The target is a RidA family protein from Bacteroidota; the sequence shown may be a single domain of it.
Target sequence: MKSQLIQSIQNLEKVIKEAGYESKNIVRLNIYTTSSAEFFNCFNIFQNWITKHQIKQASTVLEITSLFETLKIELEATVVK
Starting binder sequence: GLKRYLLYIEKEFEDGTSMSLEAIVDEDKLKKQLKTFALFVIQLAKVDLKKKGKSEKTIKRAEEELEKKFNSLSDDELEKALKEDYGVKIVEV

In silico complex, binder last:
């Protein structure tokens, strides 16, 4: 879980930057995970990222049965301005 | 068939940000999912204290106290505490 969370954050930052936005522009963040418990055991990584970039968002954690191939976590962001 | 439940909690922080957890589970998995919600309640408390400017030492102490509290509860006591004291909603669907 931990390494996938770090990679998912990096991928999201790259996509946001390529679209002409910054991480601080995130207004909503959905977290899809096959294990909420594993995510909460490394939640400090996620929260430190939120704090570092001064992200002020509504976020929802959703536990789902499966993701693409071997993924345990996927991040989806809505950005404004 | 088994009864199904929607479990839901949302916390709004003083800065207007929010975080929620949502799950749909069969009744035979309800106890396990409540333990996951207890973990989330602990994370919400840590975020809240951090936004209030509390030290890492204070946040760690609060985390340990909540872990001890929840681990000392039976499954029925945990469900009651999460619903009554921490705002977890449990709805049959």
């Amino acid at each position: 879980m931990k390494s996938q969370l770090i990679q998912s954050i990096q991928n999201l930052e790259k996509v946001i930057k390529e679209a002409g936005y910054e991480s601080k522009n995130i207004v909503r963040l959905n977290i899809y995970t096959t294990s909420s418990a594993e995510f909460f055991n490394c939640f400090n990584i996620f929260q430190n990222w939120i704090t570092k970039h001064q992200i002020k968002q509504a976020s929802t954690v959703l536990e789902i049965t499966s993701l693409f191939e071997t993924l345990k976590i996927e991040l989806e962001a809505t950005v404004v301005k | 068939g088994l009864k199904r439940y929607l479990l839901y909690i949302e916390k709004e922080f003083e800065d207007g940000t929010s975080m929620s957890l949502e799950a749909i589970v069969d009744e035979d998995k309800l106890k396990k999912q409540l333990k996951t919600f207890a973990l989330f309640v602990i994370q919400l408390a840590k975020v809240d204290l951090k936004k209030k400017g509390k030290s890492e030492k204070t946040i760690k102490r609060a985390e340990e106290e909540l872990e001890k509290k929840f681990n000392s509860l039976s499954d029925d006591e945990l469900e009651k505490a999460l619903k009554e004291d921490y705002g977890v909603k449990i709805v049959e669907v």
Both the structures and the binding effects described here are computational inferences, not observations.

The first round tests Thr17→Ile on the starting binder, the first parent. Against the target, the Thr17→Ile form is predicted to perform worse than the parent. Residue 17 lies on the binder's second strand, where the parent's threonine packs against the target's Lys56 and Gln57. Isoleucine has no settled position in the model. A likely reason is polarity: isoleucine gives up the hydroxyl group and offers only hydrocarbon to a charged and a polar neighbor.

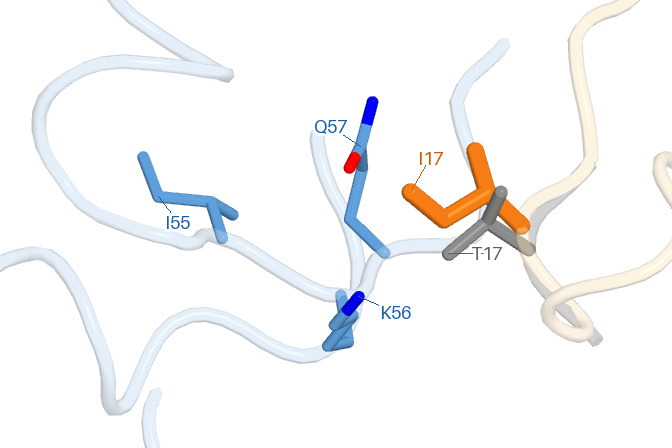
Close-up of Thr17→Ile with the old side chain in gray, the new one in orange and the target's Ile55, Lys56 and Gln57 in blue. The close-ups each come from a single predicted structure, whose polar contacts are dashed; the text goes by what most predictions agree on, which may be fewer bonds.

The second round takes the same parent and makes Gln43→Phe, on the binder's first helix. The variant's engagement with the target likely fades, and by a large margin. The parent's glutamine rests against the target's Phe43, a helix residue that shares its number. The replacement phenylalanine is not placed reliably. An aromatic pair might have been expected to suit this spot, so the inference is one of size: the bulkier ring probably does not fit in the space that glutamine fills.

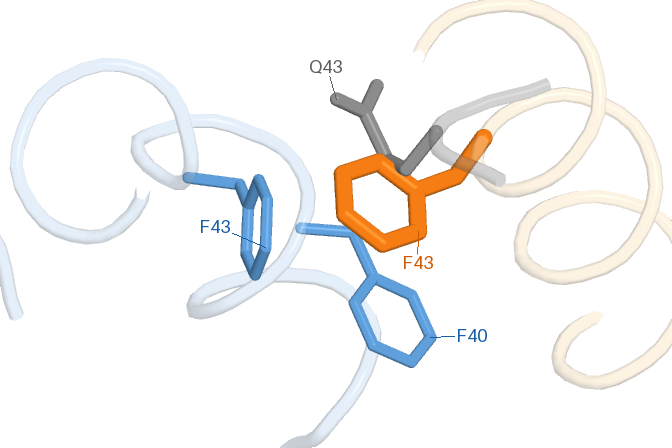
Close-up of Gln43→Phe, with the target's Phe40 and Phe43 drawn.

Round three makes Val47→Ile, one helical turn further along. Swapping it in is predicted to leave the binder about as good a binder of the target as the parent. Valine touches the target's Phe43 and Gln47, and isoleucine touches the same two. Elsewhere, binder Met19 gains contact with target Ser59 and binder Gln33 gains a hydrogen bond to target Glu63, while a backbone hydrogen bond from binder Ser18 to Ser59 is lost. The two side chains are both aliphatic and differ by one carbon, which probably explains the small effect. The parent is unchanged.

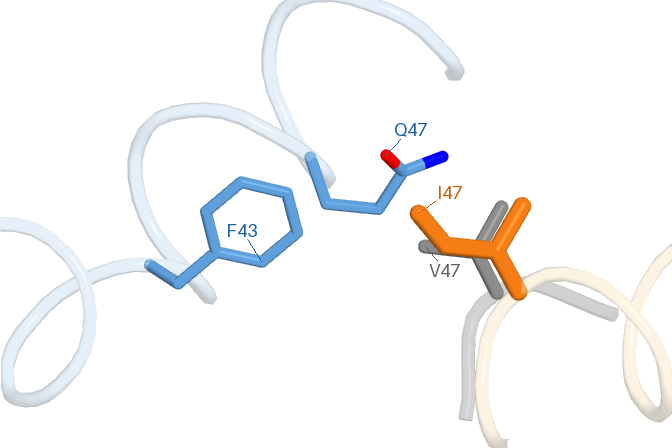
Close-up of Val47→Ile, with the target's Phe43 and Gln47 drawn.

Round four looks at Ser20→Asn/Leu39→Ile/Phe40→Gln. The predicted call is that the trio strongly reduces binding. In the parent, Ser20 pairs through its backbone with the target's Ser59 and Val61 and hydrogen-bonds to Thr60; Leu39 packs on the target's Ala37 and Phe40; and the binder's Phe40 packs on the target's Phe40. None of the three replacements takes up a dependable position. Exchanging an aromatic ring for a polar amide beside another aromatic ring is a plausible cost, but the substitutions arrive together and the loss cannot be divided among them.

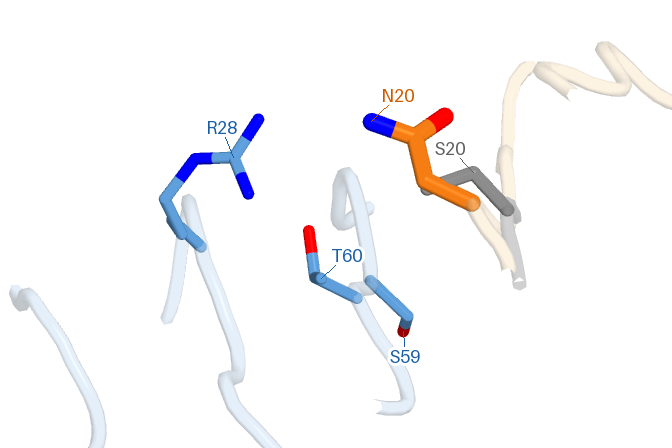
Close-up of Ser20→Asn, with the target's Arg28, Ser59 and Thr60 drawn.

Round five returns to two of those positions with Ser20→Ala/Leu39→Met/Glu67→Lys. Carrying these, the binder is predicted to attach to the target more firmly than the parent. Ala20 keeps the backbone pairing with Ser59 and Val61, and packs on Thr60 where serine had hydrogen-bonded. Met39 still covers the target's Ala37 and Phe40. Residue 67, on the second helix, has no steady target contact before or after. Gln33 also gains a hydrogen bond to Glu63. The contacts do not show which substitution matters. The triple variant becomes the parent.

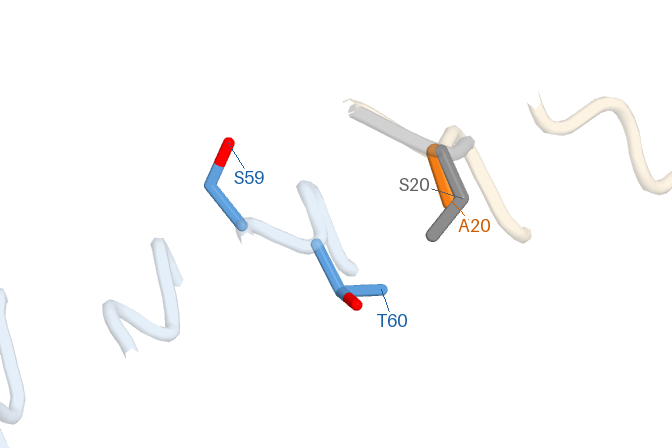
Close-up of Ser20→Ala, with the target's Ser59 and Thr60 drawn.

Round six makes Ala20→Pro on the new parent. The model estimates that this greatly diminishes binding. Ala20 sits mid-strand, joined backbone to backbone with the target's Ser59 and Val61, and the model cannot place proline there with any certainty. Proline lacks the backbone N–H that other residues bring to strand pairing, which is the probable cause.

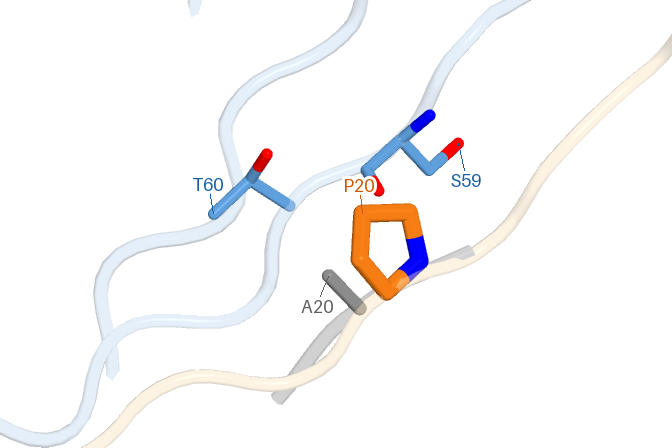
Close-up of Ala20→Pro, with the target's Ser59 and Thr60 drawn.

Round seven makes Thr36→Phe, on the first helix. Against the target, this form is predicted to perform far worse than the parent. Threonine nestles against the target's Ser36, Ala37 and Phe40, two of them small residues. Phenylalanine finds no clear placement. Size is the likely obstacle, since a large ring needs room that a threonine-sized contact may not have.

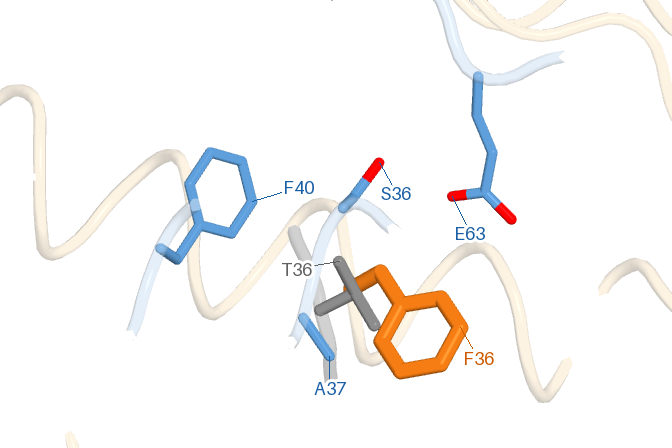
Close-up of Thr36→Phe, with the target's Ser36, Ala37, Phe40 and Glu63 drawn.

In round eight the substitution is Met39→Lys. The variant's engagement with the target likely fades, again heavily. Met39 packs on the target's Ala37 and Phe40, both nonpolar, whereas the position of the lysine is left unresolved. The simplest inference is that a positive charge is poorly matched to a surface that methionine covers with a flexible, uncharged chain.

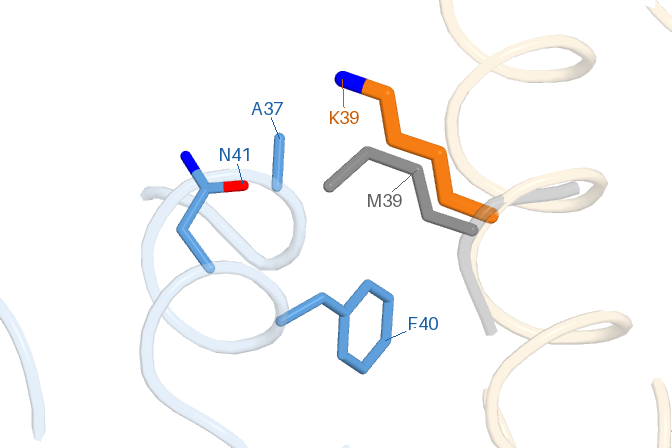
Close-up of Met39→Lys, with the target's Ala37, Phe40 and Asn41 drawn.

Round nine moves back to the second strand with Leu21→Val. Swapping it in is predicted to leave a weaker binder of the target than the parent. Leucine reaches both Phe40 and Val61 of the target; valine keeps only Val61. Nearby, Thr36 also loses Phe40, Met39 loses Ala37 and Val47 loses Gln47. New contacts appear from Met19 to Phe46, Ala23 to Glu63 and Gln33 to Ser36, but they do not appear to compensate. The shorter side chain probably leaves Phe40 less well covered.

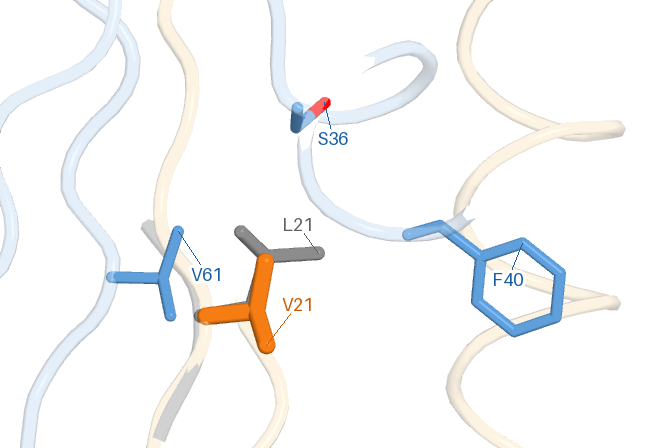
Close-up of Leu21→Val, with the target's Ser36, Phe40 and Val61 drawn.

Round ten looks again at the first position tested, now with Thr17→Ser. The predicted call is that it enhances binding relative to the parent. Serine still packs on the target's Lys56 but no longer on Gln57, so the contacts alone do not account for the gain. What can be said is that serine keeps the hydroxyl group and is smaller than threonine. The serine form becomes the parent.

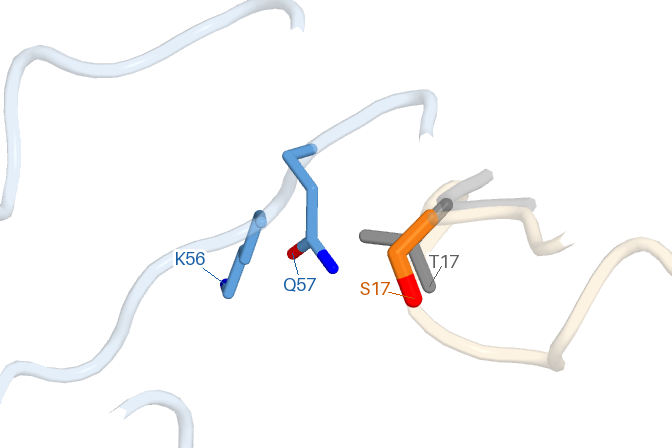
Close-up of Thr17→Ser, with the target's Lys56 and Gln57 drawn.

Round eleven combines Glu22→Asp/Gln33→Tyr/Met39→Ile. Carrying all three, the binder is expected to attach to the target much less firmly than the parent. Asp22 keeps backbone pairing with Val61 but loses it with Glu63. Tyr33 does better than the glutamine, which only grazes Glu63: it both packs on and hydrogen-bonds to that residue. Ile39 holds the target's Phe40 but drops Ala37, and Thr36 drops Ala37 too. The added tyrosine contact evidently does not rescue the set, and the share of each substitution remains unknown.

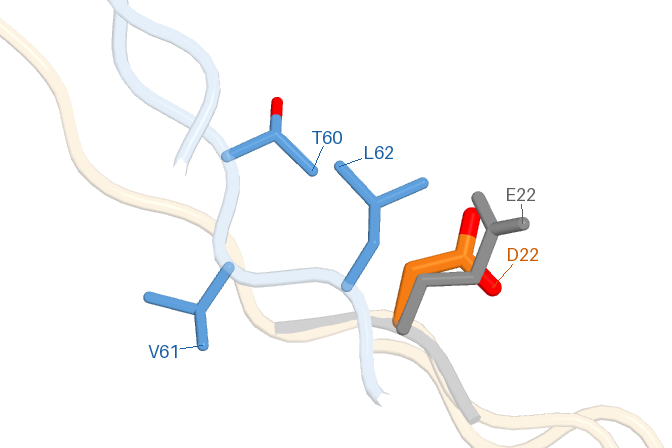
Close-up of Glu22→Asp, with the target's Thr60, Val61 and Leu62 drawn.

Round twelve makes Leu21→His. The model estimates that this boosts binding over the parent. Histidine keeps leucine's packing on Phe40 and Val61, and its side chain adds hydrogen bonds to Ser36 and to the backbone of Val61. A plausible reading is that a flat, polar ring can cover the nonpolar surface while also meeting polar groups beside it. The histidine form becomes the parent.

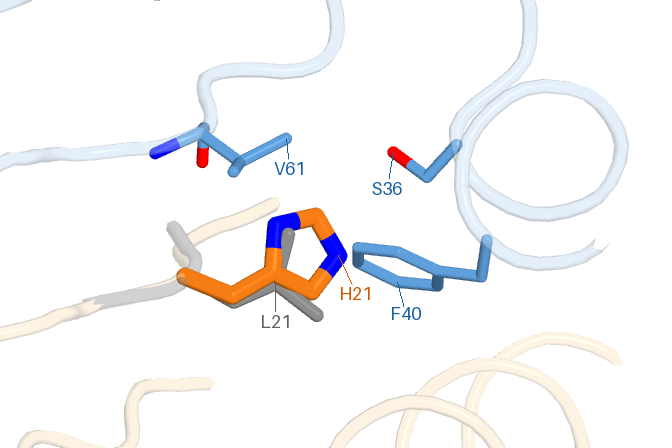
Close-up of Leu21→His, with the target's Ser36, Phe40 and Val61 drawn.

Round thirteen pairs Leu6→Arg/Met19→Leu. Against the target, this form is predicted to perform better than the parent. Residue 6, on the first strand, makes no steady target contact as either leucine or arginine. Leu19 packs on the target's Phe43 just as Met19 does, while Ser18 loses a backbone hydrogen bond to Ser59. Nothing in these contacts explains the improvement, and the two substitutions are not separated. The pair is carried forward in the new parent.

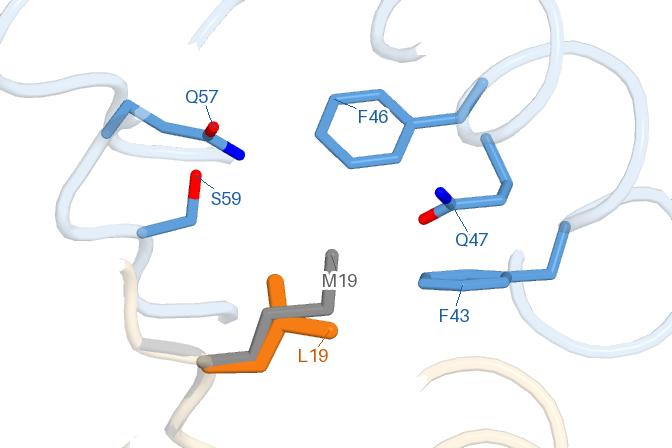
Close-up of Met19→Leu, with the target's Phe43, Phe46, Gln47, Gln57 and Ser59 drawn.

Round fourteen tests the reverse substitution, His21→Leu, in the current parent. The variant's engagement with the target likely fades. In this parent, His21 packs on Phe40 and Val61 and hydrogen-bonds to the backbone of Val61. Leucine keeps the packing but cannot make the side-chain hydrogen bond, and Leu19 loses its contact with Phe43. The lost polar contact is a reasonable explanation, and the result agrees with the forward substitution.

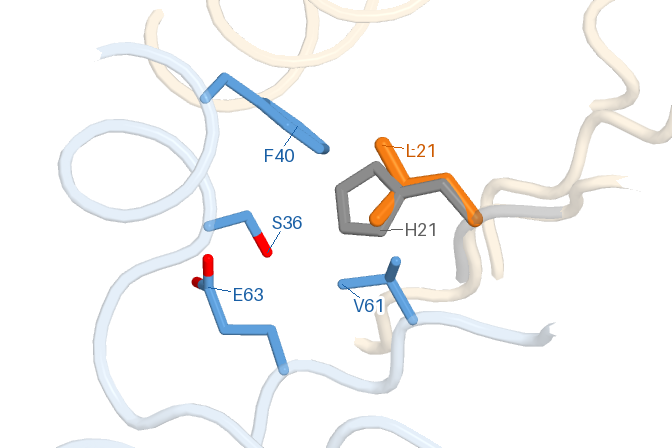
Close-up of His21→Leu, with the target's Ser36, Phe40, Val61 and Glu63 drawn.

Round fifteen joins Glu22→Tyr/Val47→His. Swapping in both is predicted to leave a weaker binder of the target than the parent. Tyr22 packs on Thr60 and Leu62, but the backbone pairing that Glu22 makes with Val61 and Glu63 is gone. His47 hydrogen-bonds to Gln47 and touches Ile50, and Ser17, Lys46 and Lys50 gain contacts as well, while Ala20 loses Thr60. The lost strand pairing may outweigh these additions, though the two substitutions cannot be judged apart.

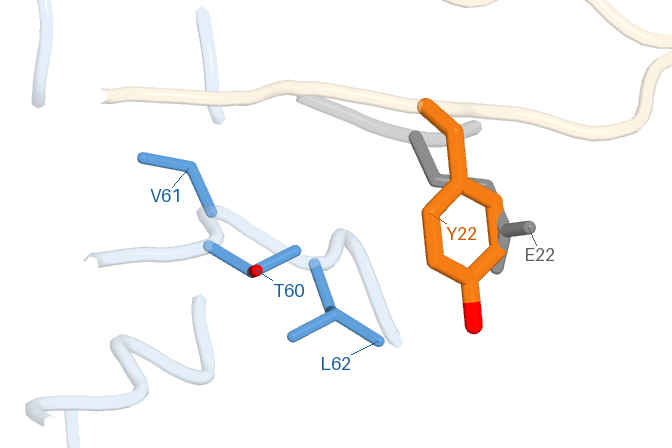
Close-up of Glu22→Tyr, with the target's Thr60, Val61 and Leu62 drawn.

Round sixteen looks at Gln33→Met, on the first helix. The predicted call is that it does next to nothing to binding. Both side chains only brush the target's Glu63. His21 gains contact with Ser36 and loses its hydrogen bond to the backbone of Val61. Residue 33 probably sits too near the edge of the contact for this exchange to matter, and the parent stands.

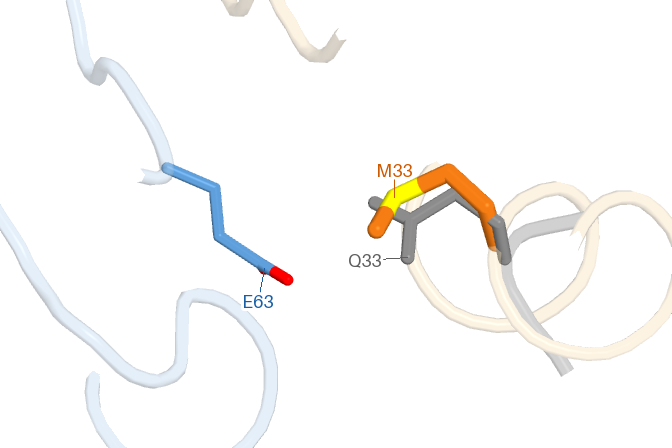
Close-up of Gln33→Met, with the target's Glu63 drawn.

The best design overall is therefore the parent from round thirteen, which carries Leu6→Arg, Thr17→Ser, Met19→Leu, Ser20→Ala, Leu21→His, Leu39→Met and Glu67→Lys. It is predicted to bind far better than the starting binder.
Final binder sequence: GLKRYRLYIEKEFEDGSSLAHEAIVDEDKLKKQLKTFAMFVIQLAKVDLKKKGKSEKTIKRAEEELKKKFNSLSDDELEKALKEDYGVKIVEV

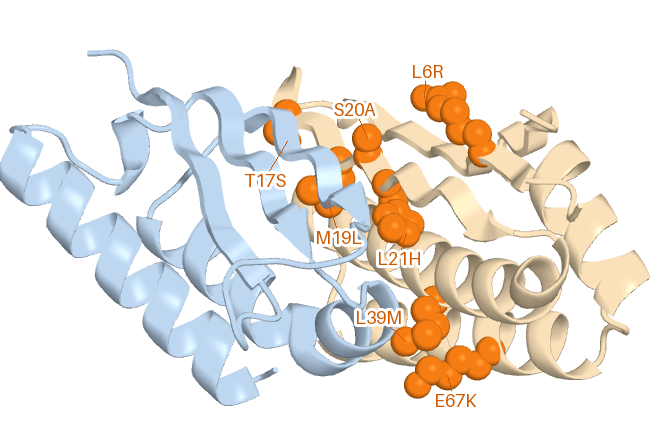
The whole final complex, with the target in pale blue, the binder in pale orange and the side chains that differ from the start as orange spheres.

Taken together, the predictions favor a binder that lays a strand along the target's Gln57–Glu63 strand and a helix against its Ser36–Gln47 helix. On the binder's strand, residues 18, 20 and 22 carry the backbone pairing. Position 20 favors a small residue such as alanine and tolerates proline very badly; at 22, both variants that lost part or all of the pairing fared worse, though always in company. Position 17, beside Lys56, favors a small hydroxyl side chain, serine over threonine, and not isoleucine. Position 21 favors histidine, which covers Phe40 and Val61 and can add hydrogen bonds; leucine is weaker, and valine weaker still. That hydrogen bond is not the whole story, since the Gln33→Met form loses it at no predicted cost. Position 19 accepts leucine or methionine against Phe43.

On the helix, position 39 wants a long, flexible, uncharged side chain over Ala37 and Phe40. Methionine serves well and lysine very poorly, while isoleucine appears only in combinations that fail. Threonine at 36 and glutamine at 43 are best not enlarged to phenylalanine. The binder's own Phe40 faces the target's Phe40 and is probably worth keeping, though its one replacement came with two others. Position 47 takes valine or isoleucine equally, and position 33 matters little when changed alone. Above all, the predictions warn against bulk where the fit is close, charge over the nonpolar patch and anything that breaks the strand pairing.